Q: What is the target?

A: A cadherin domain-containing protein from a Xanthomonadales bacterium, possibly just one domain of it. The binder is a nanobody.

Q: Here is the target sequence: MPTIQYQLSESKGGLQSNPESAVATQSNTTLEFTLVGSAATDYRITGYNSTDRKNQLGAPTISSDGITMTINDVNSQSETININVDVEHRKHSTKHQVDPQVQNMPPD

And the starting nanobody: EVQLVESGGGLVQAGESLRLSCAASGSIVAISLVGWYRQPPGKQREGVAAITDDGKTFYAESVKGRFAISKANAKNTVYLQMNSLRPEDTAVYYCKVERNDVGYWGQGTQVTVSS

The two are predicted to dock like this:
Amino acid sequence: MPTIQYQLSESKGGLQSNPESAVATQSNTTLEFTLVGSAATDYRITGYNSTDRKNQLGAPTISSDGITMTINDVNSQSETININVDVEHRKHSTKHQVDPQVQNMPPD
Amino acid sequence: EVQLVESGGGLVQAGESLRLSCAASGSIVAISLVGWYRQPPGKQREGVAAITDDGKTFYAESVKGRFAISKANAKNTVYLQMNSLRPEDTAVYYCKVERNDVGYWGQGTQVTVSS
């Protein structure tokens, strides 16, 4: 299955995603979100919410260390989806978000 | 009904640029997304770039930094600027618009990139 990888890092003013947006070009694409660098030390992923209105994104699978989350994207319909990735600071227990996007462009 | 006509394809050498155009006619009420797709020889058609009605752009990873989608609303025309072309960009390129969750496709324009 194809995979889109979003690297989540600390930056001035919070967390950022690289890429900030991507295109799903195939059906059943895996969206993978990984905390990298200092973000992996400082935060853990706790889940996500999204603007998906067409039941294309599935339940999250989060690694035991909280560094990686995967979501299946069926990509059966065209849709612009904001993905609000929820993270928690490990020391302070404060809650934060980072908001990458996916544009679904199904092959058919 | 929306009719779409692509133009600007052709044969170029690797490293060169092309600009594709997609002219839309007919009623364009409720157009939510405009995109470019490509179908390489013997492969499934794949999305390349999209622009939303509010002007936000999206790119497939294989074309990021090389292709730029834009639109001229006054002309009902969408463009795809393709720079630093590679042989693997060889495909029939199609524009697509969506209106009321229905997709309308152009006829396609051939782009061939020789090494």

Where do they meet?

A: On target strands carrying Ser21, Thr80, Gln101 and Gln103, and loops carrying Lys54, Ser78, Met105 and Pro107. Numbering runs sequentially along each chain, without an antibody scheme. All complexes here are models, and every outcome is a prediction rather than a measurement.

Q: The nanobody's Thr52, in CDR2, grazes target Thr80 and Gln103. What does Thr52→Glu do to predicted binding?

A: It impairs it severely. The glutamate hydrogen-bonds to target Thr80, but that may not repay the cost of bringing a longer, charged side chain against a neutral surface.

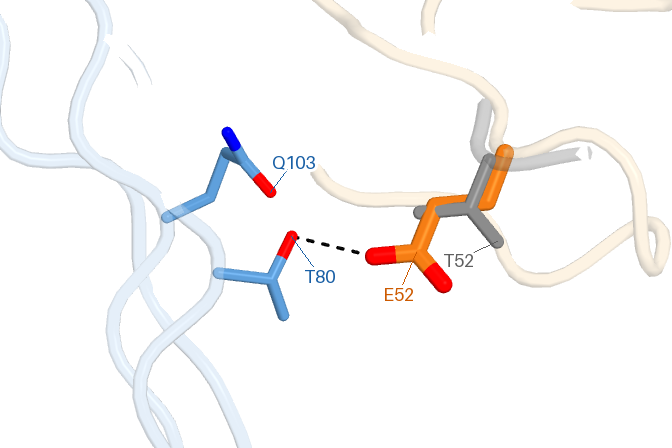
Thr52→Glu beside target Thr80 and Gln103, with the old side chain gray, the new one orange and target residues blue. Dashes in these pictures mark polar contacts in a single prediction; some don't hold up in repeat predictions, and the text doesn't count them.

Q: Leu33, in CDR1, rests against target Gln103. Is predicted binding lower or higher after Leu33→His?

A: Lower. Histidine lies against target Ser78 instead, and although nanobody Arg45 gains a hydrogen bond to the target's Pro107 backbone, leucine's nonpolar cover over Gln103 seems to be worth more.

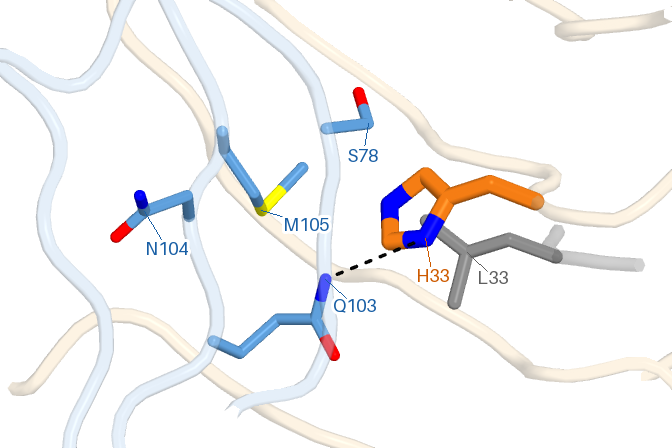
Leu33→His with target Ser78, Gln103, Asn104 and Met105.

Q: Ser32→Gln and Val34→Met in CDR1, with Arg99→Glu in CDR3, replace residues that have no steady target contact. Would skipping this variant mean missing a better binder?

A: Yes, it is predicted to bind better, and it becomes the working design. The new residues make no steady contact either, so contacts don't explain the gain, and no single mutation can be credited.

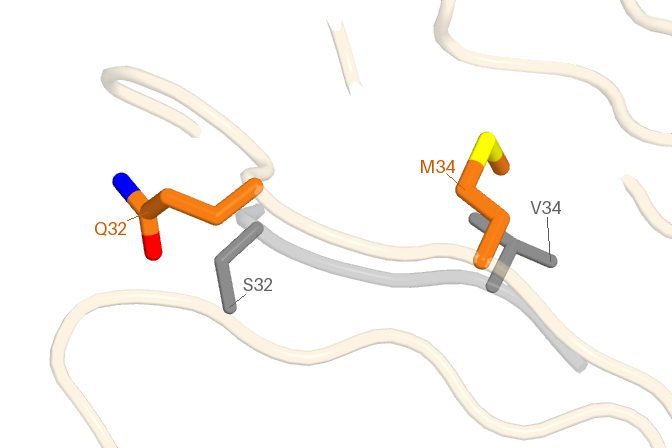
Ser32→Gln and Val34→Met, with no target residue close enough to draw.

Q: Phe58, in CDR2, nestles against target Ser21, Thr80, Gln101 and Gln103. Describe the change in predicted affinity from Phe58→Trp.

A: It falls sharply. The nanobody shifts, tryptophan lies against target Val23 instead, and nanobody Lys64 loses its hydrogen bond to the Ser21 backbone. New contacts around target Pro106 don't compensate. The larger ring probably cannot fit where phenylalanine sits.

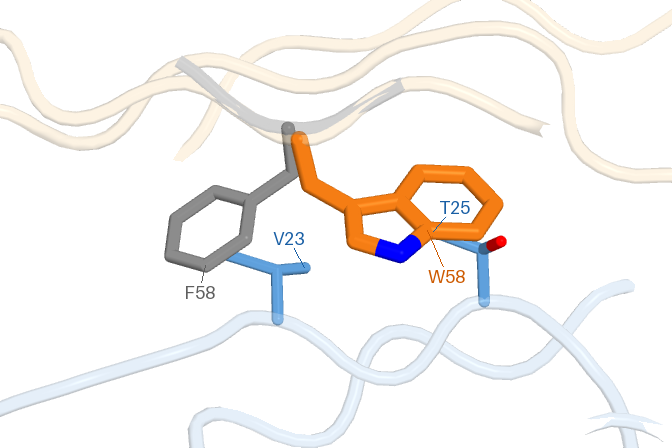
Phe58→Trp near target Val23 and Thr25, with the old binder laid onto the new pose.

Q: Phe58's neighbors touch the target lightly, Thr57 at Ser21 and Tyr59 at Ala22 and Val23. Explain what Thr57→Glu, Phe58→Tyr and Tyr59→Leu do together.

A: They greatly weaken predicted binding. Tyr58 keeps the ring's contacts and adds a hydrogen bond to target Gln101, Glu57 has no steady contact, and Leu59 only brushes Val23. These small differences don't identify a cause.

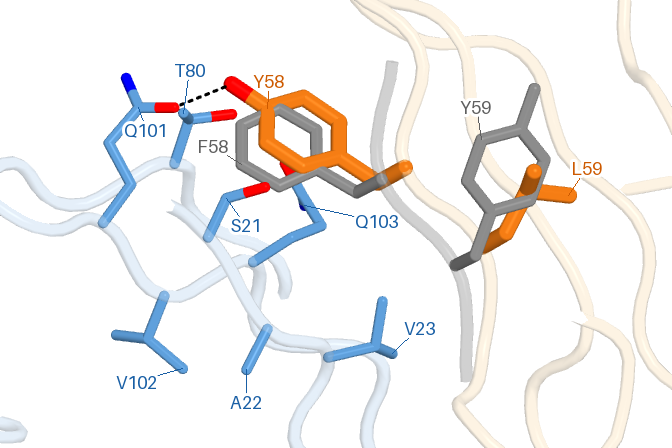
Phe58→Tyr and Tyr59→Leu by target Ser21 to Val23, Thr80 and Gln101 to Gln103.

Q: The nanobody's Asp101, in CDR3, forms a salt bridge with target Lys54. Is predicted binding lower or higher with Asp101→Gln plus Phe58→Tyr and Tyr59→Trp in CDR2?

A: Much lower. The salt bridge disappears and the nanobody shifts. Tyr58 hydrogen-bonds to target Thr80 and Gln103, but Leu33 and Lys64 lose their contacts. Both the missing charge and the altered seating may contribute.

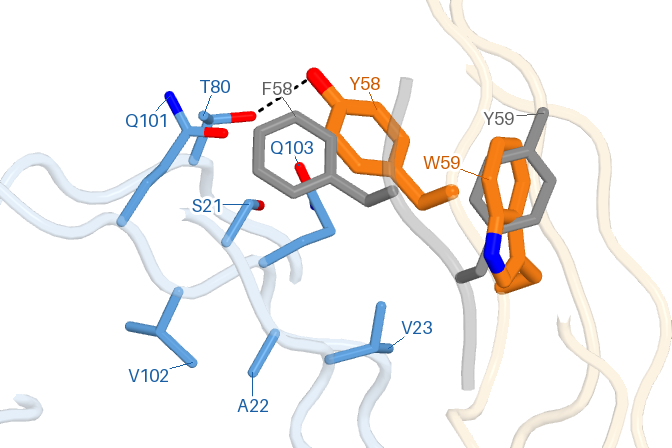
Phe58→Tyr and Tyr59→Trp by target Ser21 to Val23, Thr80 and Gln101 to Gln103.

Q: Phe58→Tyr alone just adds a hydroxyl to the ring lying on that patch around target Thr80. Would I miss a better binder by dropping it?

A: No, predicted binding declines steeply. Tyrosine keeps the ring's contacts and hydrogen-bonds to target Gln101, while nanobody Leu33 loses touch with Gln103. Accommodating the hydroxyl may disturb a close fit, which could also account for the two preceding variants.

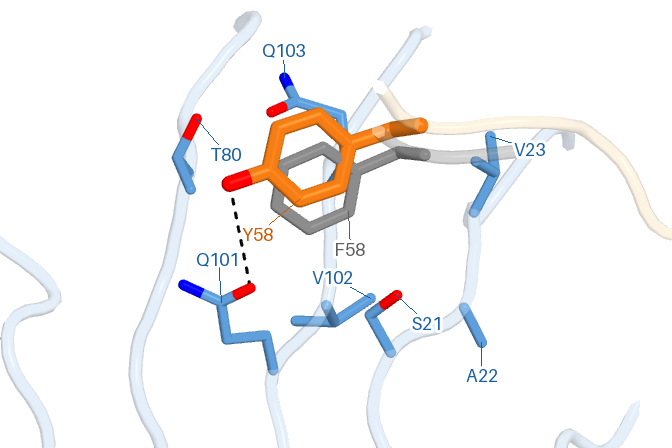
Phe58→Tyr alone by target Ser21 to Val23, Thr80 and Gln101 to Gln103.

Q: Ala50, in CDR2, touches target Met105. How does predicted affinity change with Ala50→Asp, Phe58→His and Asp101→Trp, which also replace the ring and the partner of target Lys54?

A: It falls a long way, and no reliable binding arrangement emerges. A charge beside methionine, a more polar ring and the removal of an acid are all plausible liabilities, but they can't be separated.

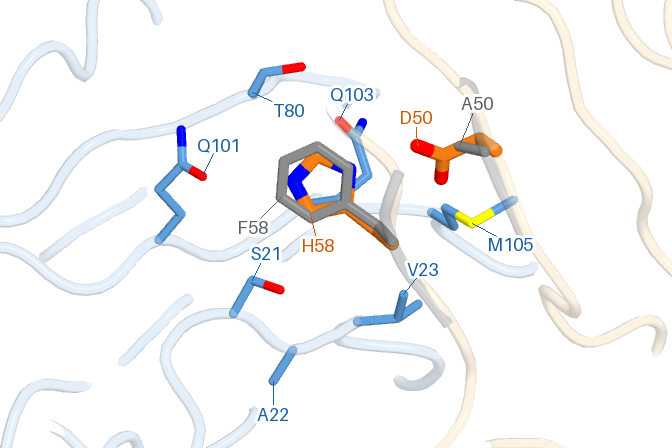
Phe58→His and Ala50→Asp laid onto the earlier pose, near target residues including Thr80, Gln103 and Met105.

Q: The nanobody's Thr57 only skims target Ser21. What does Thr57→Pro do to predicted binding?

A: It enhances it, and proline joins the working design. The contact with Ser21 stays faint, so the benefit may be indirect: proline restricts the backbone and could steady neighboring Phe58.

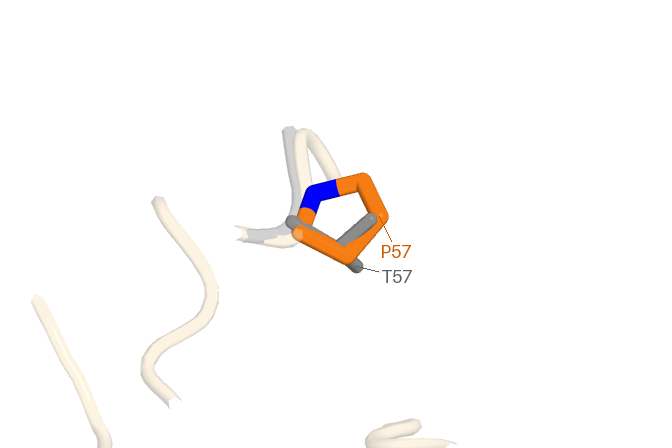
Thr57→Pro, with no target residue close enough to draw.

Q: Leu33→Ser, Phe58→His and Tyr59→Ile replace two residues lying on target Gln103 and one grazing Val23. Is predicted binding lower or higher?

A: Far lower. Ser33 makes no steady contact, His58 retains only target Gln103, and Ile59 still grazes Val23. Nanobody Lys96 gains a hydrogen bond to Ser78 as Lys64 loses its own. Reduced nonpolar contact is a likely cause.

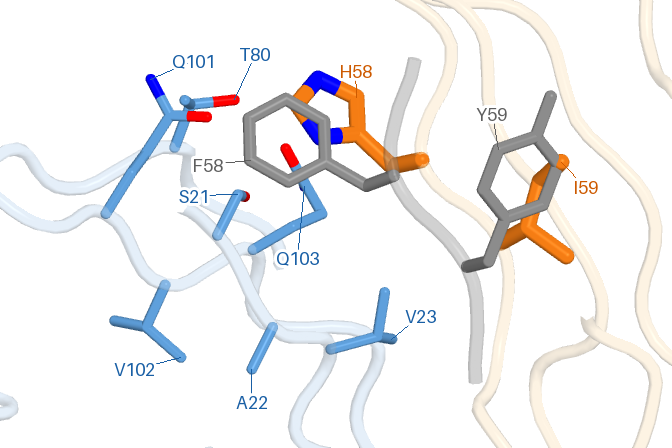
Phe58→His and Tyr59→Ile by target Ser21 to Val23, Thr80 and Gln101 to Gln103.

Q: Unlike Leu33, the nanobody's Ile31 in CDR1 and Gly103 in CDR3 have no steady target contact. Is Ile31→Asp with Leu33→Ser and Gly103→Asn worth keeping?

A: No, predicted binding drops heavily. Asp31 and Ser33 hold nothing, and Asn103 just brushes target Asp108. Despite new contacts elsewhere, CDR3 loses its hydrogen bond to target Ser78 and its salt bridge to Lys54, which may add to the cost.

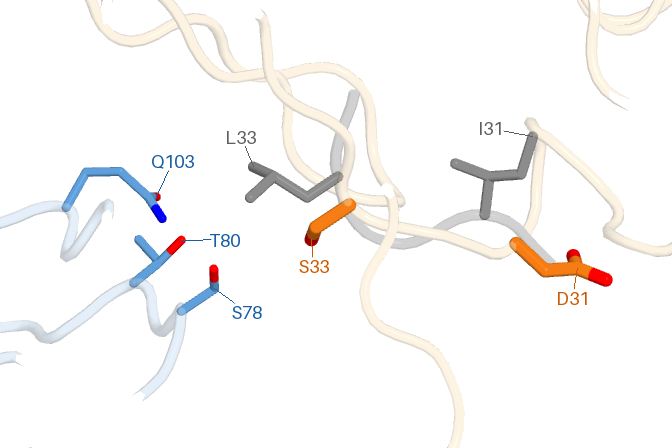
Leu33→Ser and Ile31→Asp with target Ser78, Thr80 and Gln103.

Q: Describe the change in predicted affinity when Leu33→Ser alone replaces the leucine on target Gln103.

A: It falls sharply. Serine makes no steady contact, and new hydrogen bonds from nanobody Lys56 to target Gln101 and Lys96 to Ser78 don't rescue it. As with histidine, leaving Gln103 uncovered appears costly.

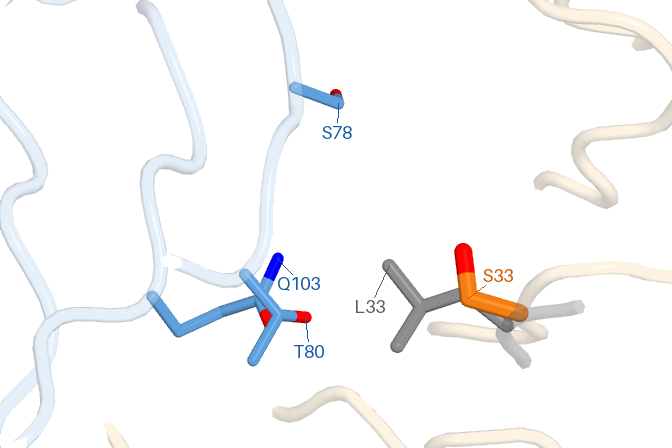
Leu33→Ser with target Ser78, Thr80 and Gln103.

Q: And what does Ile31→Asp do by itself, at a position with no steady contact?

A: It badly impairs predicted binding. Aspartate makes no steady contact either, and nanobody Lys56 gains a hydrogen bond to target Gln101, so contacts leave the loss unexplained.

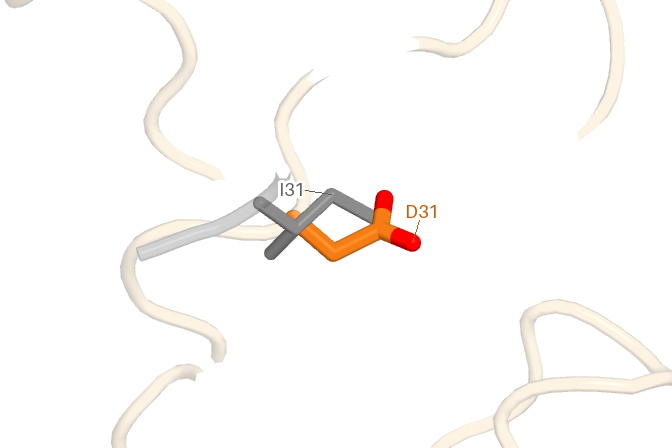
Ile31→Asp, with no target residue close enough to draw.

Q: In CDR3, Glu98 hydrogen-bonds to target Ser78, while Val102 has no steady contact. Is predicted binding lower or higher after Glu98→Leu, Val102→Glu and Ile31→Asp?

A: Higher, and all three enter the working design. Leu98 bonds to target Ser78 through its backbone and lies against Met105, a suitably greasy partner. Asp31 and Glu102 make no steady contact. Framework residues Tyr37, Gln44 and Arg45 gain contacts with target Pro106 or Asp108, while Ala50 leaves Met105 and Asp101 releases Lys54. Leucine may drive the gain, but it isn't isolated, and Asp31's effect evidently depends on context.

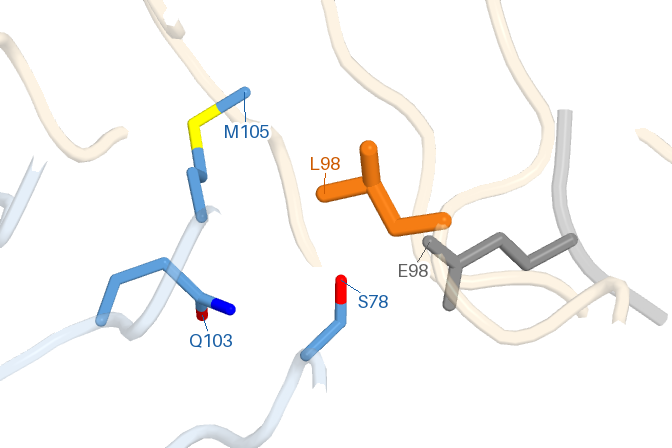
Glu98→Leu with target Ser78, Gln103 and Met105, the old binder laid onto the new pose.

Q: Glu99 now forms the salt bridge with target Lys54, Leu98 touches Ser78 and Met105, and Asp31 has no steady partner. Would dropping the reversion Asp31→Ile, Leu98→Glu and Glu99→Arg cost me a better binder?

A: No, its predicted binding declines. Glu98 bonds to target Ser78 but leaves Met105, Arg99 cannot pair with a lysine, and the framework's hydrogen bonds to the Pro106 and Asp108 backbone disappear. That suggests leucine and the acid are useful, without apportioning credit.

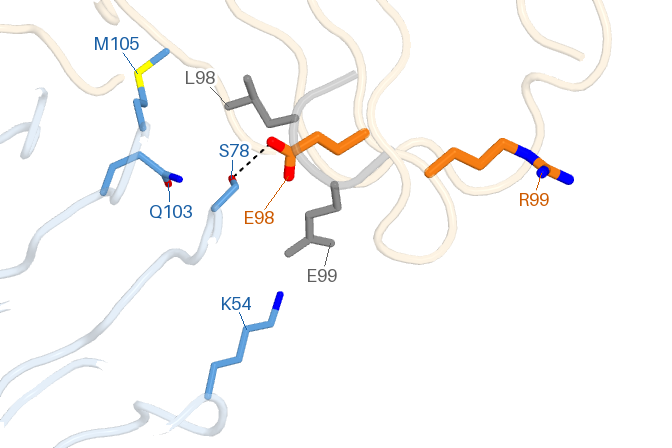
Leu98→Glu and Glu99→Arg with target Lys54, Ser78, Gln103 and Met105.

Q: Lys56, in CDR2, lies along target Gln101 and hydrogen-bonds to it. How does Lys56→Asn change predicted affinity?

A: It holds about steady, and the working design keeps lysine. Asparagine preserves the hydrogen bond, though nanobody Gln44 loses contact with target Asp108. A polar partner for Gln101 seems sufficient without the charge.

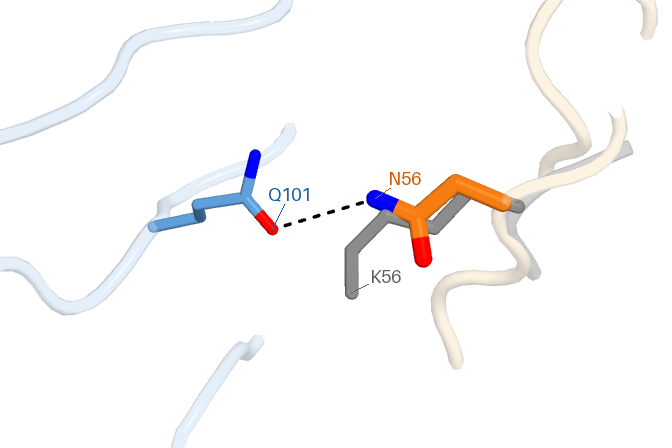
Lys56→Asn with target Gln101.

Q: Ala50 now touches target Gln103, as Phe58 does, and Leu98 lies on Met105. Explain what Ala50→Phe, Phe58→Tyr and Leu98→His do.

A: They weaken predicted binding greatly, leaving no trustworthy complex to inspect. Tyr58 was already unfavorable alone, and the two added rings might crowd the interface.

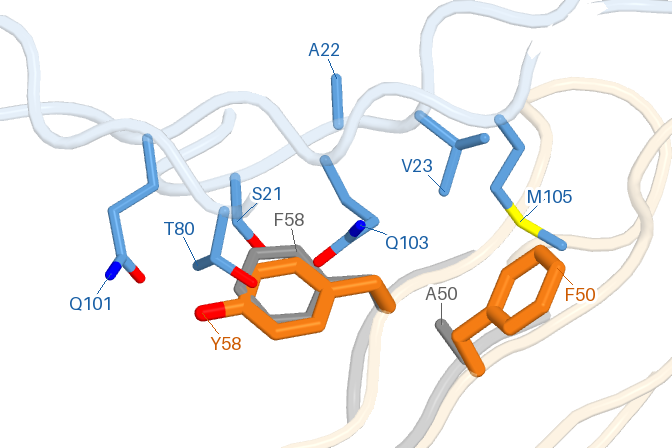
Phe58→Tyr and Ala50→Phe laid onto the earlier pose, near target residues including Thr80, Gln103 and Met105.

Q: Ala50→Tyr, Lys56→Phe and Leu98→Val alter the contacts with target Gln103, Gln101, and Ser78 and Met105, respectively. Is predicted binding lower or higher?

A: Much lower. The nanobody docks differently, with Tyr50 against target Thr25 and Met105, Val98 against Ser78 and Met105, and Phe56 without a steady partner. Bulk at position 50 may force the move, though the lost bond to Gln101 could matter too.

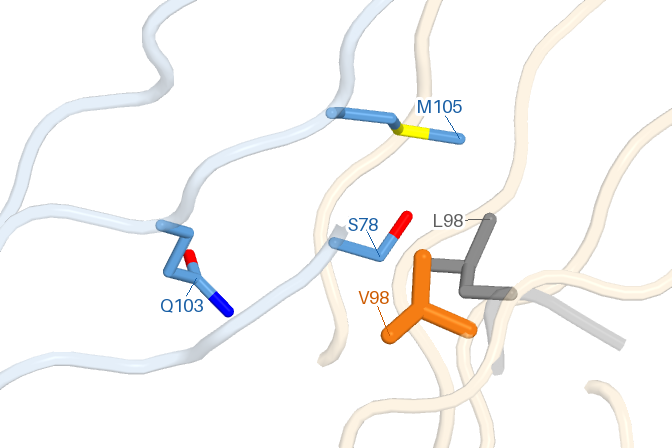
Leu98→Val with target Ser78, Gln103 and Met105.

Q: Ala50→Ser, Pro57→Arg and Phe58→Trp replace the alanine on target Gln103, the proline skimming Ser21 and the ring touching both. Would omitting this variant lose a better binder?

A: No, predicted binding is far weaker, with no dependable placement on the target. Trp58 was damaging alone, and removing proline may compound that.

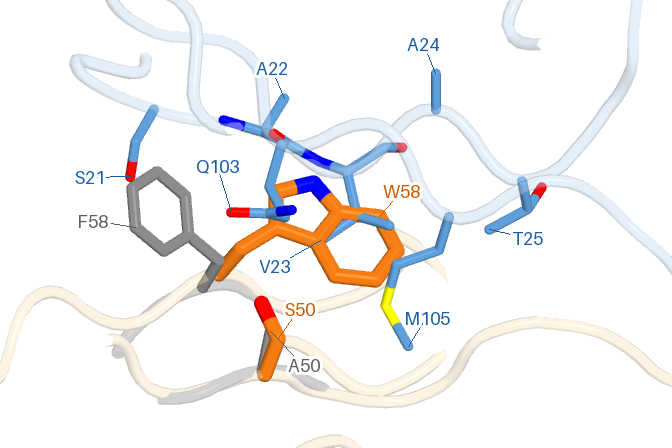
Phe58→Trp and Ala50→Ser laid onto the earlier pose, near target Ser21 to Thr25, Gln103 and Met105.

Q: Which design is best overall?

A: The one carrying Ile31→Asp, Ser32→Gln, Val34→Met, Thr57→Pro, Glu98→Leu, Arg99→Glu and Val102→Glu. It is predicted to bind far better than the start, with a confidently modeled interface.

Its sequence is: EVQLVESGGGLVQAGESLRLSCAASGSIVADQLMGWYRQPPGKQREGVAAITDDGKPFYAESVKGRFAISKANAKNTVYLQMNSLRPEDTAVYYCKVLENDEGYWGQGTQVTVSS

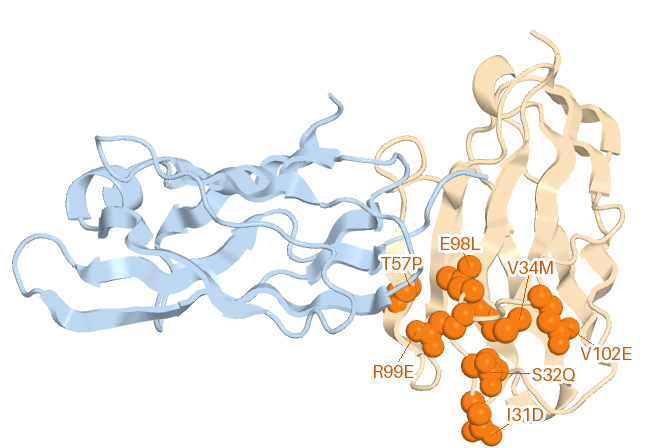
The whole final complex, with the target pale blue, the binder pale orange and side chains that differ from the start as orange spheres.

Q: What does this target want from a binder?

A: The predictions favor nonpolar side chains fitted closely to its polar strand surface: Phe58 against target Ser21, Thr80, Gln101 and Gln103, and Leu33 on Gln103. They also favor Pro57 beside that ring, and accept lysine or asparagine at 56 as a partner for target Gln101. Leu98 on target Met105, an acid at 99 facing Lys54 and a small Ala50 belong to the best design, though the evidence comes only from combined mutations.

The nanobody's framework completes the modeled interface. Tyr37 meets target Met105 and the Pro106 backbone, Lys64 bonds to the Ser21 backbone, and Gln44, Arg45 and Trp105 gather around Asp108, with Arg45 supplying a salt bridge.

The predictions disfavor larger or more polar rings at binder position 58, serine or histidine at 33, glutamate at 52, and Asp31 without its accompanying mutations. On this surface, an extra hydrogen bond is not expected to make up for a disturbed fit.